# Nanobody side chains against the loops of a blue copper protein

A loop tyrosine is the landmark of this site, with an isoleucine and a lysine beside it and a phenylalanine on a neighbouring loop. The target is a blue (type 1) copper domain-containing protein from an unclassified Gemmatimonadota bacterium, possibly just one domain of it.

Target sequence: MPLHLKRFAPWFHGAGRTSVPPAAVAGVAADVRMAIYKFGTDSVTIAAGQAVRWINDDPVEHTVTFDGTEGGSPVLPHNGTFIHRFDKPGRYTYHCTPHPFMKGVVIVK

Starting nanobody: QVQLQESGGGLVQAGGSLRLSCAASGSVSVLTIVTWYRQAPGKQREWVATMLSDGETYYASSVEGRFTLSRDNAKNTVYLQMNSLKPEDTAVYYCNLVQDKKYYWGQGTQVTVSS

A model of the two together, with the target as the first chain:
């Protein structure tokens, strides 16, 4: 049962901790923070060719999983980030796979 | 400081029911998020259900329709009613409480569903 013990040890490090936003990345038009089981800005609008950056502030794992064919992020640990560029105008809905009630949308004009 | 205690686990035959409790003590506020996770031997931790601070509830597809969250605010306790239990529900169940952007975990309670 080593995986069981290892997987539950990390929860002790979440108390009292603060997160500092990562520095701005060129070409990123919006930051979406995942915190308290939510996408913090659950609707963002960008121009085609621009990117969105997701940042996981939670001590539990999250993903950005697109509902269409765009794919998504790997599992993002605490402070994990994912950047995705959107080249075509459209409405791109997404969710968190481990927590499917977490939903968001990127609107690309 | 918040302390969590899960209870209500045990051995039950398939098709049976159990009610798990997640009781919070200490400096508990009224607007908390409570989530149940489970982990079977050799498997990754799996999300089961969440009650948001406004009372909205969400369930994993594998348990929806069989499991129900409820809350007793006077006792600072959230319940997970588990009906129509299957051997696949066998796991250690953990509750997680989020208060003031801090995460608290209980020690877990074993649920074993025999065929």
């Amino acid at each position: 049962m080593p995986l069981h013990l290892k997987r539950f040890a990390p929860w002790f490090h979440g108390a009292g901790r603060t997160s500092v936003p990562p520095a701005a990345v060129a070409g990123v038009a919006a930051d979406v923070r995942m915190a308290i089981y939510k996408f913090g800005t659950d609707s963002v609008t960008i121009a085609a060719g621009q990117a969105v950056r997701w940042i996981n502030d939670d001590p539990v794992e999250h993903t950005v999983t697109f509902d269409g064919t765009e794919g998504g992020s790997p599992v993002l640990p605490h402070n994990g980030t994912f950047i995705h560029r959107f080249d075509k105008p459209g409405r791109y809905t997404y969710h968190c796979t481990p927590h499917p009630f977490m939903k968001g949308v990127v609107i690309v004009k | 400081q918040v302390q969590l205690q899960e209870s209500g686990g045990g051995l039950v035959q398939a098709g049976g029911s159990l009610r798990l409790s997640c009781a919070a003590s200490g400096s508990v506020s009224v607007l908390t998020i409570v989530t149940w996770y489970r982990q079977a031997p050799g498997k990754q931790r799996e999300w089961v259900a969440t009650m948001l601070s406004d009372g909205e509830t969400y369930y994993a597809s594998s348990v929806e329709g069989r499991f129900t969250l409820s809350r007793d605010n006077a006792k600072n306790t959230v319940y997970l009613q588990m009906n129509s239990l299957k051997p696949e529900d066998t796991a250690v169940y953990y509750c997680n409480l989020v208060q003031d952007k801090k995460y608290y975990w209980g020690q877990g309670t074993q649920v074993t569903v025999s065929s």

All structures and binding outcomes here are computed predictions, with no measured affinities behind them. Numbering runs sequentially along each chain, without an antibody scheme.

The site spans the target's Ile36–Lys38, Asp58–Val60 and Pro98–Phe101. Both partners have a Tyr37, and the binder's hydrogen-bonds to the target's Tyr37 and His99. Each mutant carries one swap in the binder and is compared with the current lead, initially the starting nanobody.

## Thr50→Met

Thr50 in CDR2 rests against the target's Phe101. With methionine, predicted binding is much weaker, and the swap is dropped. No reliable binding arrangement emerges, perhaps because the longer chain cannot fit beside the ring.

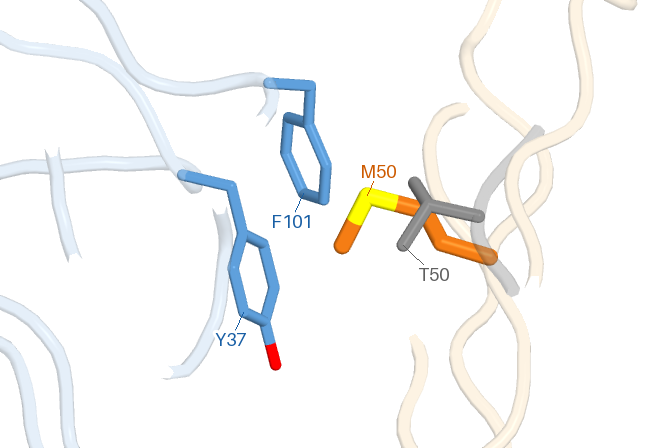
Thr50→Met near Tyr37 and Phe101, with the old side chain gray, the new one orange and target residues blue. Here and below, any dashes link polar atoms that lie close in one sampled model; the text goes by what most predictions agree on, which may be fewer bonds.

## Val98→Leu

Val98 in CDR3 contacts the target's Ile36 and Tyr37. Leucine is predicted to impair binding, so valine stays. Leucine reaches the same partners, but the binder shifts and the two Tyr37 side chains stop packing together. The extra length probably displaces an otherwise close fit.

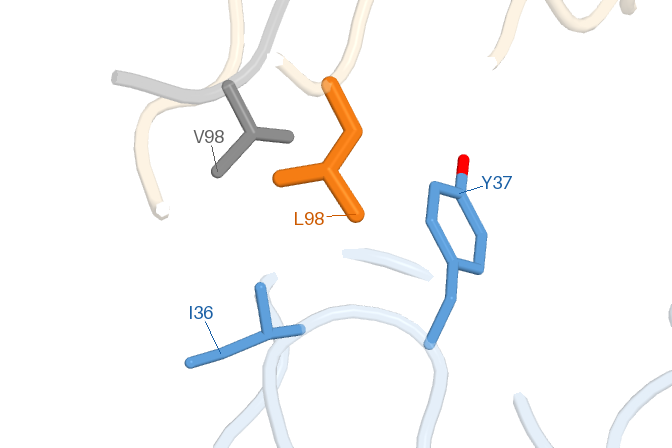
Val98→Leu with the target's Ile36 and Tyr37.

## Leu52→Phe

Leu52 in CDR2 only grazes the target's Phe101. The modelled interface improves with phenylalanine, and this mutant becomes the current lead. The ring lies against the target's Lys38 and Phe101, and as the binder repositions, its Tyr103 reaches the target's Val60. A broader nonpolar face plausibly covers surface that leucine leaves open.

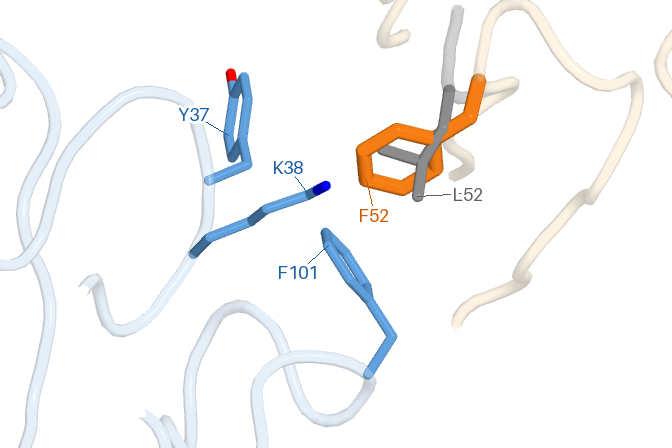
Leu52→Phe with the target's Tyr37, Lys38 and Phe101.

## Thr50→Arg

Arginine replaces the threonine that meets the target's Phe101. Predicted binding is far weaker, and the lead stands. The complex cannot be modelled with confidence. Charge may hurt, but neutral methionine also fares badly, so length is the likelier shared problem.

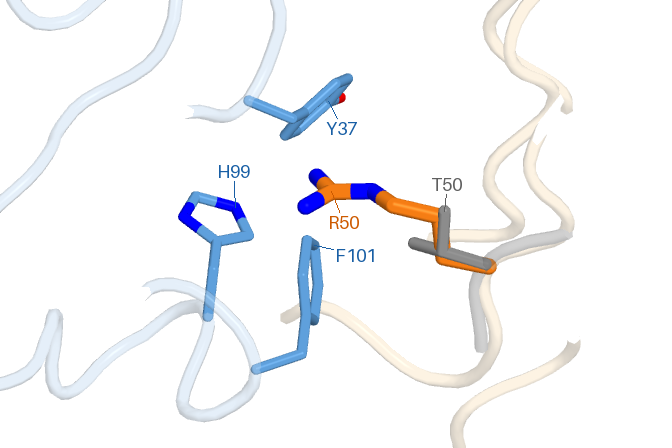
Thr50→Arg, laid onto the earlier design's pose, with the target's Tyr37, His99 and Phe101.

## Tyr58→Met

Tyr58 in CDR2 also leans on the target's Phe101. The modelled interface deteriorates sharply with methionine, which is not kept. The binder finds no dependable placement, suggesting that a flexible chain cannot supply the flat surface of a ring here.

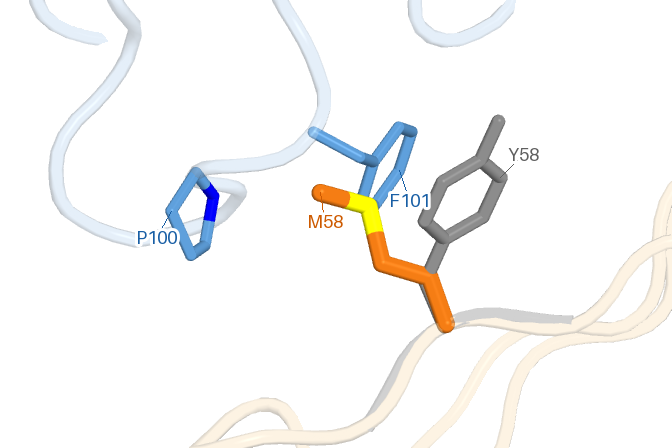
Tyr58→Met, laid onto the earlier design's pose, with the target's Pro100 and Phe101.

## Tyr103→Ile

Tyr103 in CDR3 covers the target's Tyr37, Asp58, Pro59 and Val60, and hydrogen-bonds to that aspartate. Isoleucine is predicted to impair binding severely, leaving the lead unchanged. No convincing complex forms. A short, branched side chain probably cannot span both target loops.

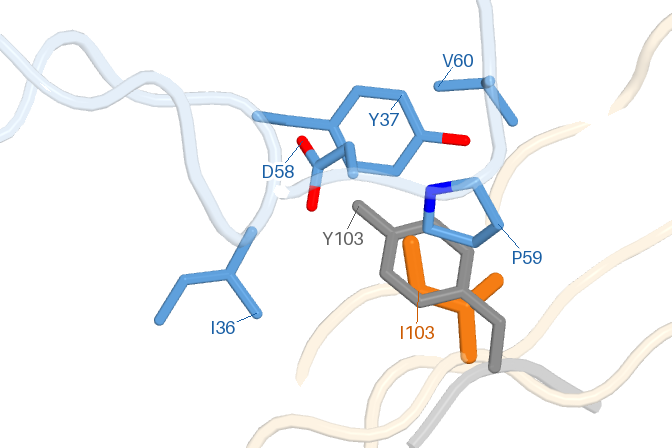
Tyr103→Ile with the target's Ile36, Tyr37, Asp58, Pro59 and Val60.

## Val98→Trp

Tryptophan takes the place of the valine touching the target's Ile36 and Tyr37. Predicted binding is much weaker, and valine is retained. The mutant has no trustworthy docked structure. Together with the milder loss from leucine, this suggests a tight limit on size.

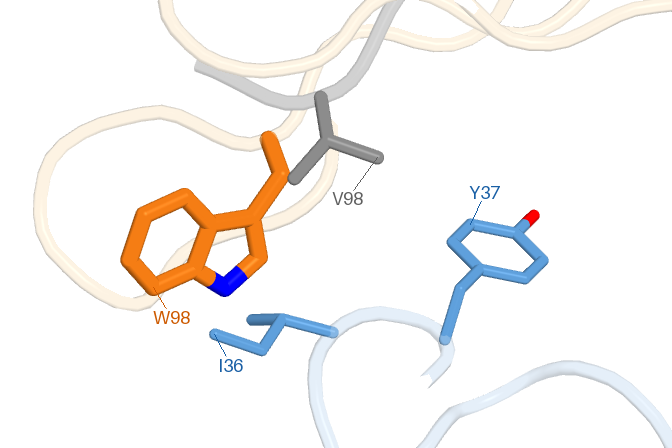
Val98→Trp with the target's Ile36 and Tyr37.

## Thr35→Trp

In the current lead, Thr35 in CDR1 makes only light contact with the target's Tyr37. With tryptophan the modelled interface deteriorates greatly, and the swap is discarded. The binder's placement becomes uncertain, probably because the indole crowds the target's tyrosine. Light contact need not mean spare room.

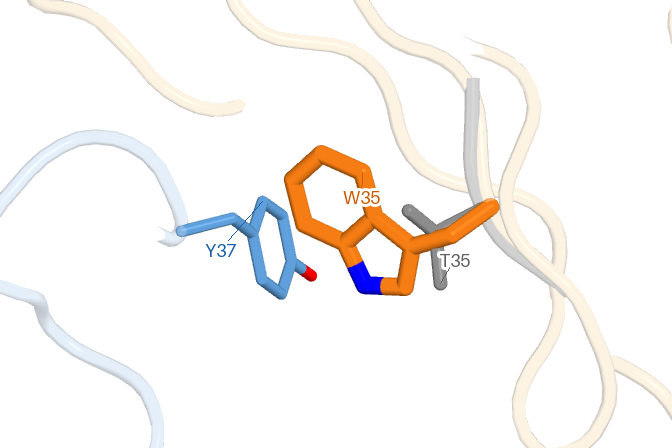
Thr35→Trp, laid onto the earlier design's pose, with the target's Tyr37.

## Tyr103→Trp

Tryptophan replaces the tyrosine that bridges the target's Tyr37 and Asp58–Val60 and hydrogen-bonds to Asp58. Predicted binding is much stronger, making this mutant the current lead. The indole keeps those packing partners and adds the target's Ile36, although the hydrogen bond disappears. Broad aromatic coverage appears to be worth more than that polar link.

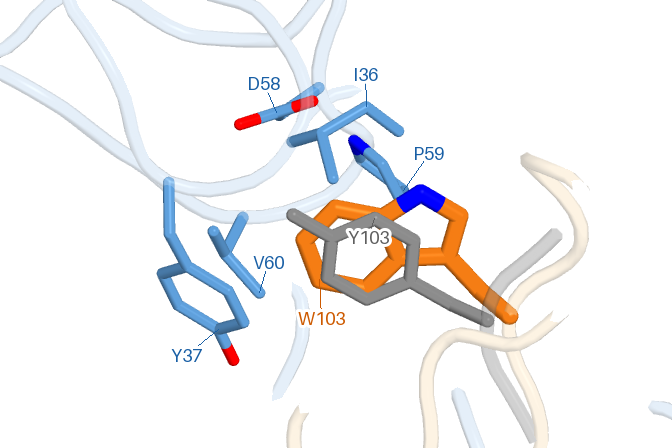
Tyr103→Trp, with the old binder laid onto the new pose, beside the target's Ile36, Tyr37, Asp58, Pro59 and Val60.

## Thr35→Ser

Thr35 now sits against the target's Tyr37. Serine leaves predicted binding about the same, and the lead keeps threonine. Serine hydrogen-bonds to the tyrosine instead of packing against it, while the binder's Lys101 loses touch with the target's Ile36. Either small hydroxyl side chain seems to fit.

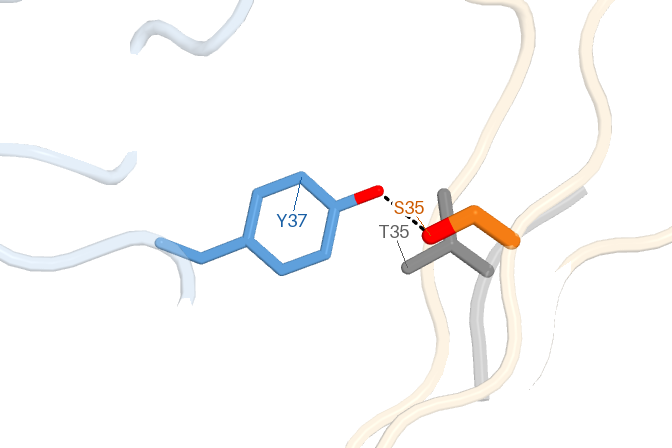
Thr35→Ser with the target's Tyr37.

## Tyr58→Phe

This swap removes the hydroxyl from the binder tyrosine that leans on the target's Phe101. The modelled interface is essentially unchanged, so tyrosine stays. Phenylalanine makes the same contact, implying that the ring does the work.

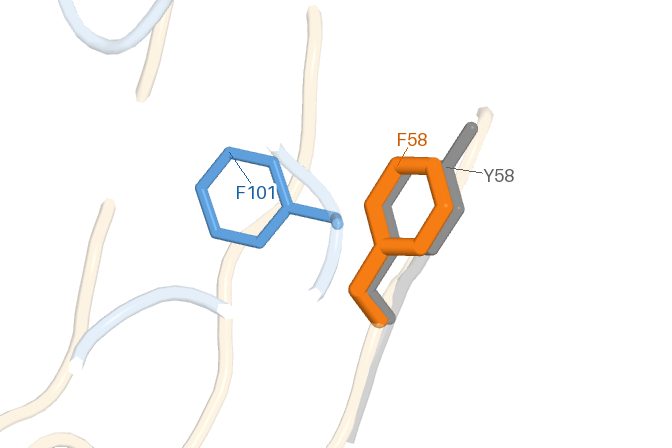
Tyr58→Phe with the target's Phe101.

## Trp103→Met

Trp103 spreads over the target's Ile36, Tyr37, Asp58, Pro59 and Val60. Methionine is predicted to impair binding heavily and is set aside. The model settles on no credible complex. Hydrophobicity and length are apparently insufficient without a broad, rigid face.

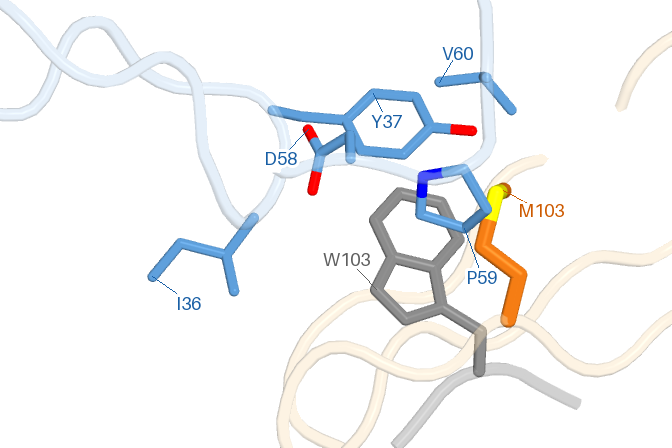
Trp103→Met with the target's Ile36, Tyr37, Asp58, Pro59 and Val60.

## Trp103→Val

Valine replaces the same tryptophan across the target's Ile36–Tyr37 and Asp58–Val60. Predicted binding is far weaker, and tryptophan remains. Again the docking is unreliable. Every aliphatic residue tried here behaves this way, pointing to a need for a large ring.

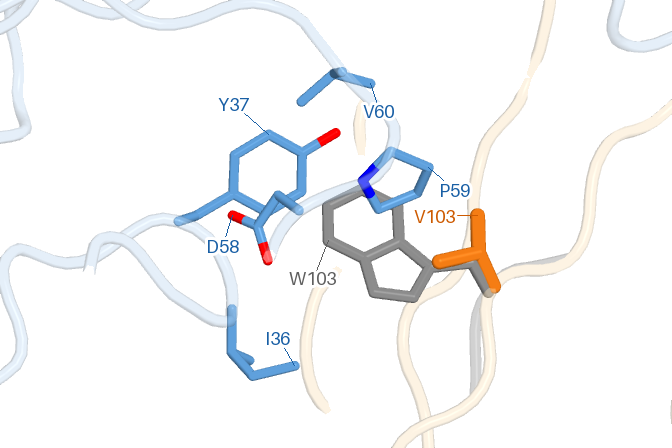
Trp103→Val, laid onto the earlier design's pose, with the target's Ile36, Tyr37, Asp58, Pro59 and Val60.

## Asn96→Ile

Asn96 in CDR3 hydrogen-bonds to the target's Tyr37. The modelled interface deteriorates with isoleucine, so asparagine stays. Isoleucine only brushes the tyrosine, and packing between the two Tyr37 residues is lost. The binder's Lys101 and Trp105 also lose the target's Ile36 and Val60, respectively. The hydrogen bond likely helps align the surrounding contacts.

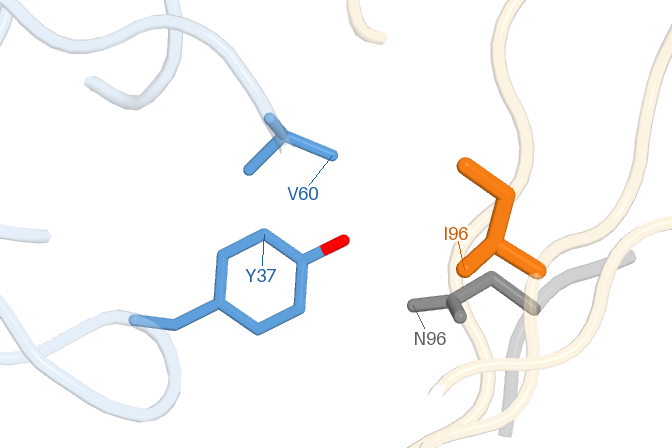
Asn96→Ile with the target's Tyr37 and Val60.

## Phe52→Tyr

In the current lead, Phe52 chiefly contacts the target's Phe101. With tyrosine, predicted binding is weaker, and the swap is not adopted. The new residue hydrogen-bonds to the backbone of the target's Tyr37 and lies against its Lys38 and Phe101. The binder's Tyr37 gains packing with the target's His99, while its Lys101 loses the target's Ile36. These contacts do not explain the decline, though burying a hydroxyl may carry a cost.

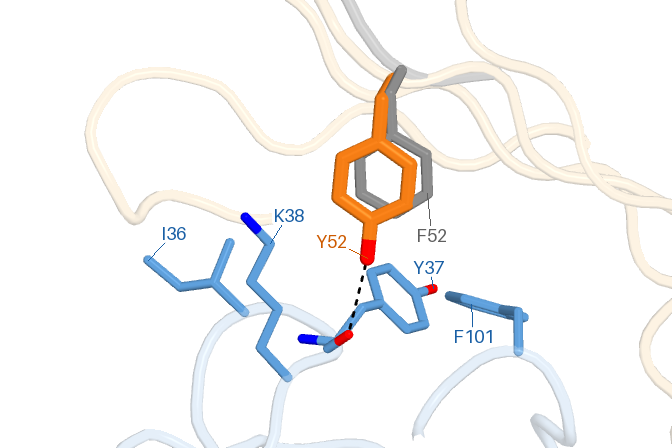
Phe52→Tyr with the target's Ile36, Tyr37, Lys38 and Phe101.

## Thr57→Lys

Thr57 in CDR2 has no persistent contact with the target. Lysine makes no appreciable difference to predicted binding, and the lead is unchanged. It finds no lasting partner either, consistent with a position outside the interface.

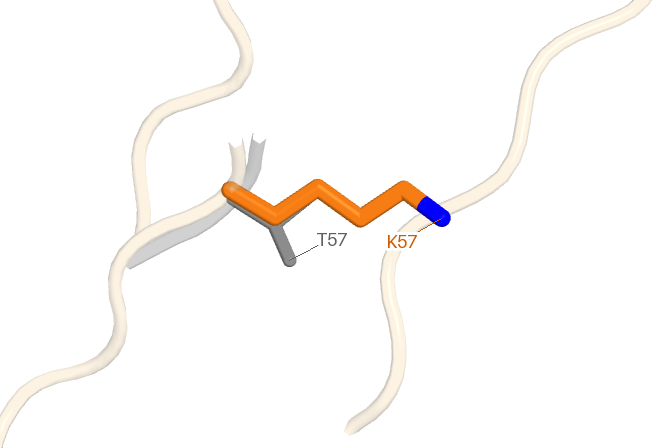
Thr57→Lys, with no target residue close enough to be drawn.

## Tyr58→Trp

Tryptophan enlarges the binder ring that meets the target's Phe101. The modelled interface deteriorates markedly, and tyrosine is kept. The binder shifts, Trp58 holds no stable target contact, and the binder's Lys101 leaves the target's Ile36. Alongside methionine and phenylalanine, this suggests that the position suits a single six-membered ring.

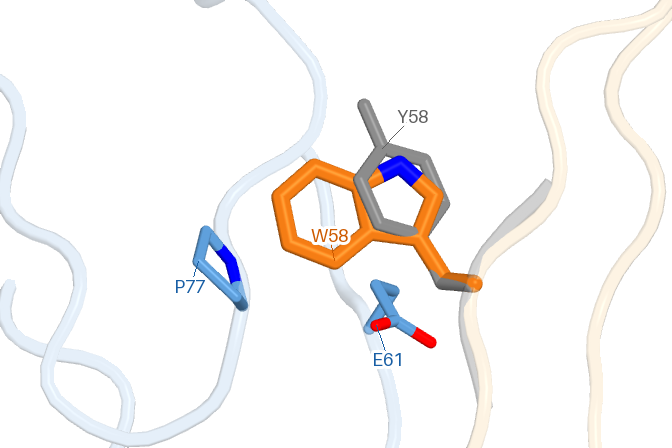
Tyr58→Trp, with the old binder laid onto the new pose, and the target's Glu61 and Pro77.

## Ile33→Val

Ile33 in CDR1 touches the target's Ile36 and Tyr37. Valine is predicted to improve binding, and this mutant becomes the current lead. Val33 keeps only the tyrosine contact, and the binder's Phe52 now reaches that tyrosine too. Meanwhile, the binder's Val98 and Lys101 lose the target's Tyr37 and Ile36, respectively. Trimming a methyl group may let Phe52 settle closer, although the contacts alone leave the reason uncertain.

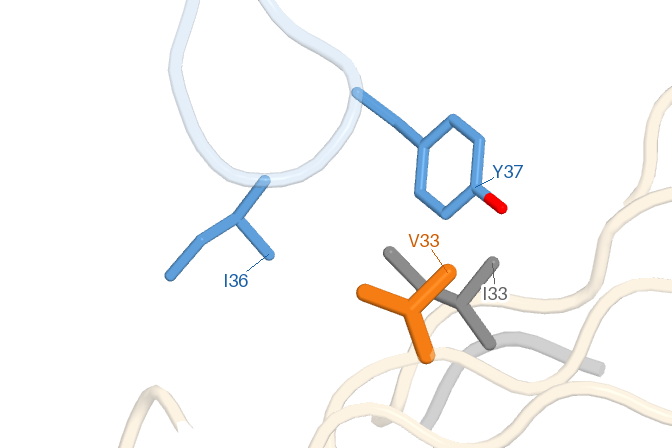
Ile33→Val with the target's Ile36 and Tyr37.

## The resulting design

The best design overall carries Ile33→Val/Leu52→Phe/Tyr103→Trp. Its predicted binding is much stronger than the starting nanobody's, and its interface is modelled with confidence.

Final sequence: QVQLQESGGGLVQAGGSLRLSCAASGSVSVLTVVTWYRQAPGKQREWVATMFSDGETYYASSVEGRFTLSRDNAKNTVYLQMNSLKPEDTAVYYCNLVQDKKWYWGQGTQVTVSS

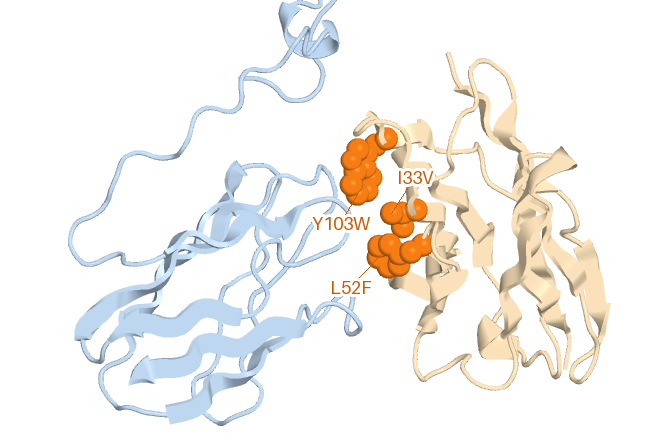
The whole final complex, with the target pale blue, the binder pale orange and side chains that differ from the start as orange spheres.

## What this target wants

The predictions favor enclosing the target's Tyr37 with compact side chains and well-placed rings. On the binder, that means valine at 33 and 98, threonine or serine at 35, and a hydrogen-bonding asparagine at 96. Position 103 favors a broad aromatic, best of all tryptophan, bridging the target's Tyr37 and Asp58–Val60.

Around the target's Phe101, the predictions favor a short threonine at binder position 50, phenylalanine at 52, and tyrosine or phenylalanine at 58. The binder's framework Tyr37, Trp47 and Trp105 complete the modelled interface, meeting the target's Tyr37, His99–Phe101 and Val60 between them, but they remain untested.

The swaps to avoid, by these predictions, are added bulk at binder positions 35, 50 and 98, aliphatic residues at 96 and 103, a hydroxyl on the ring at 52, and methionine or tryptophan at 58.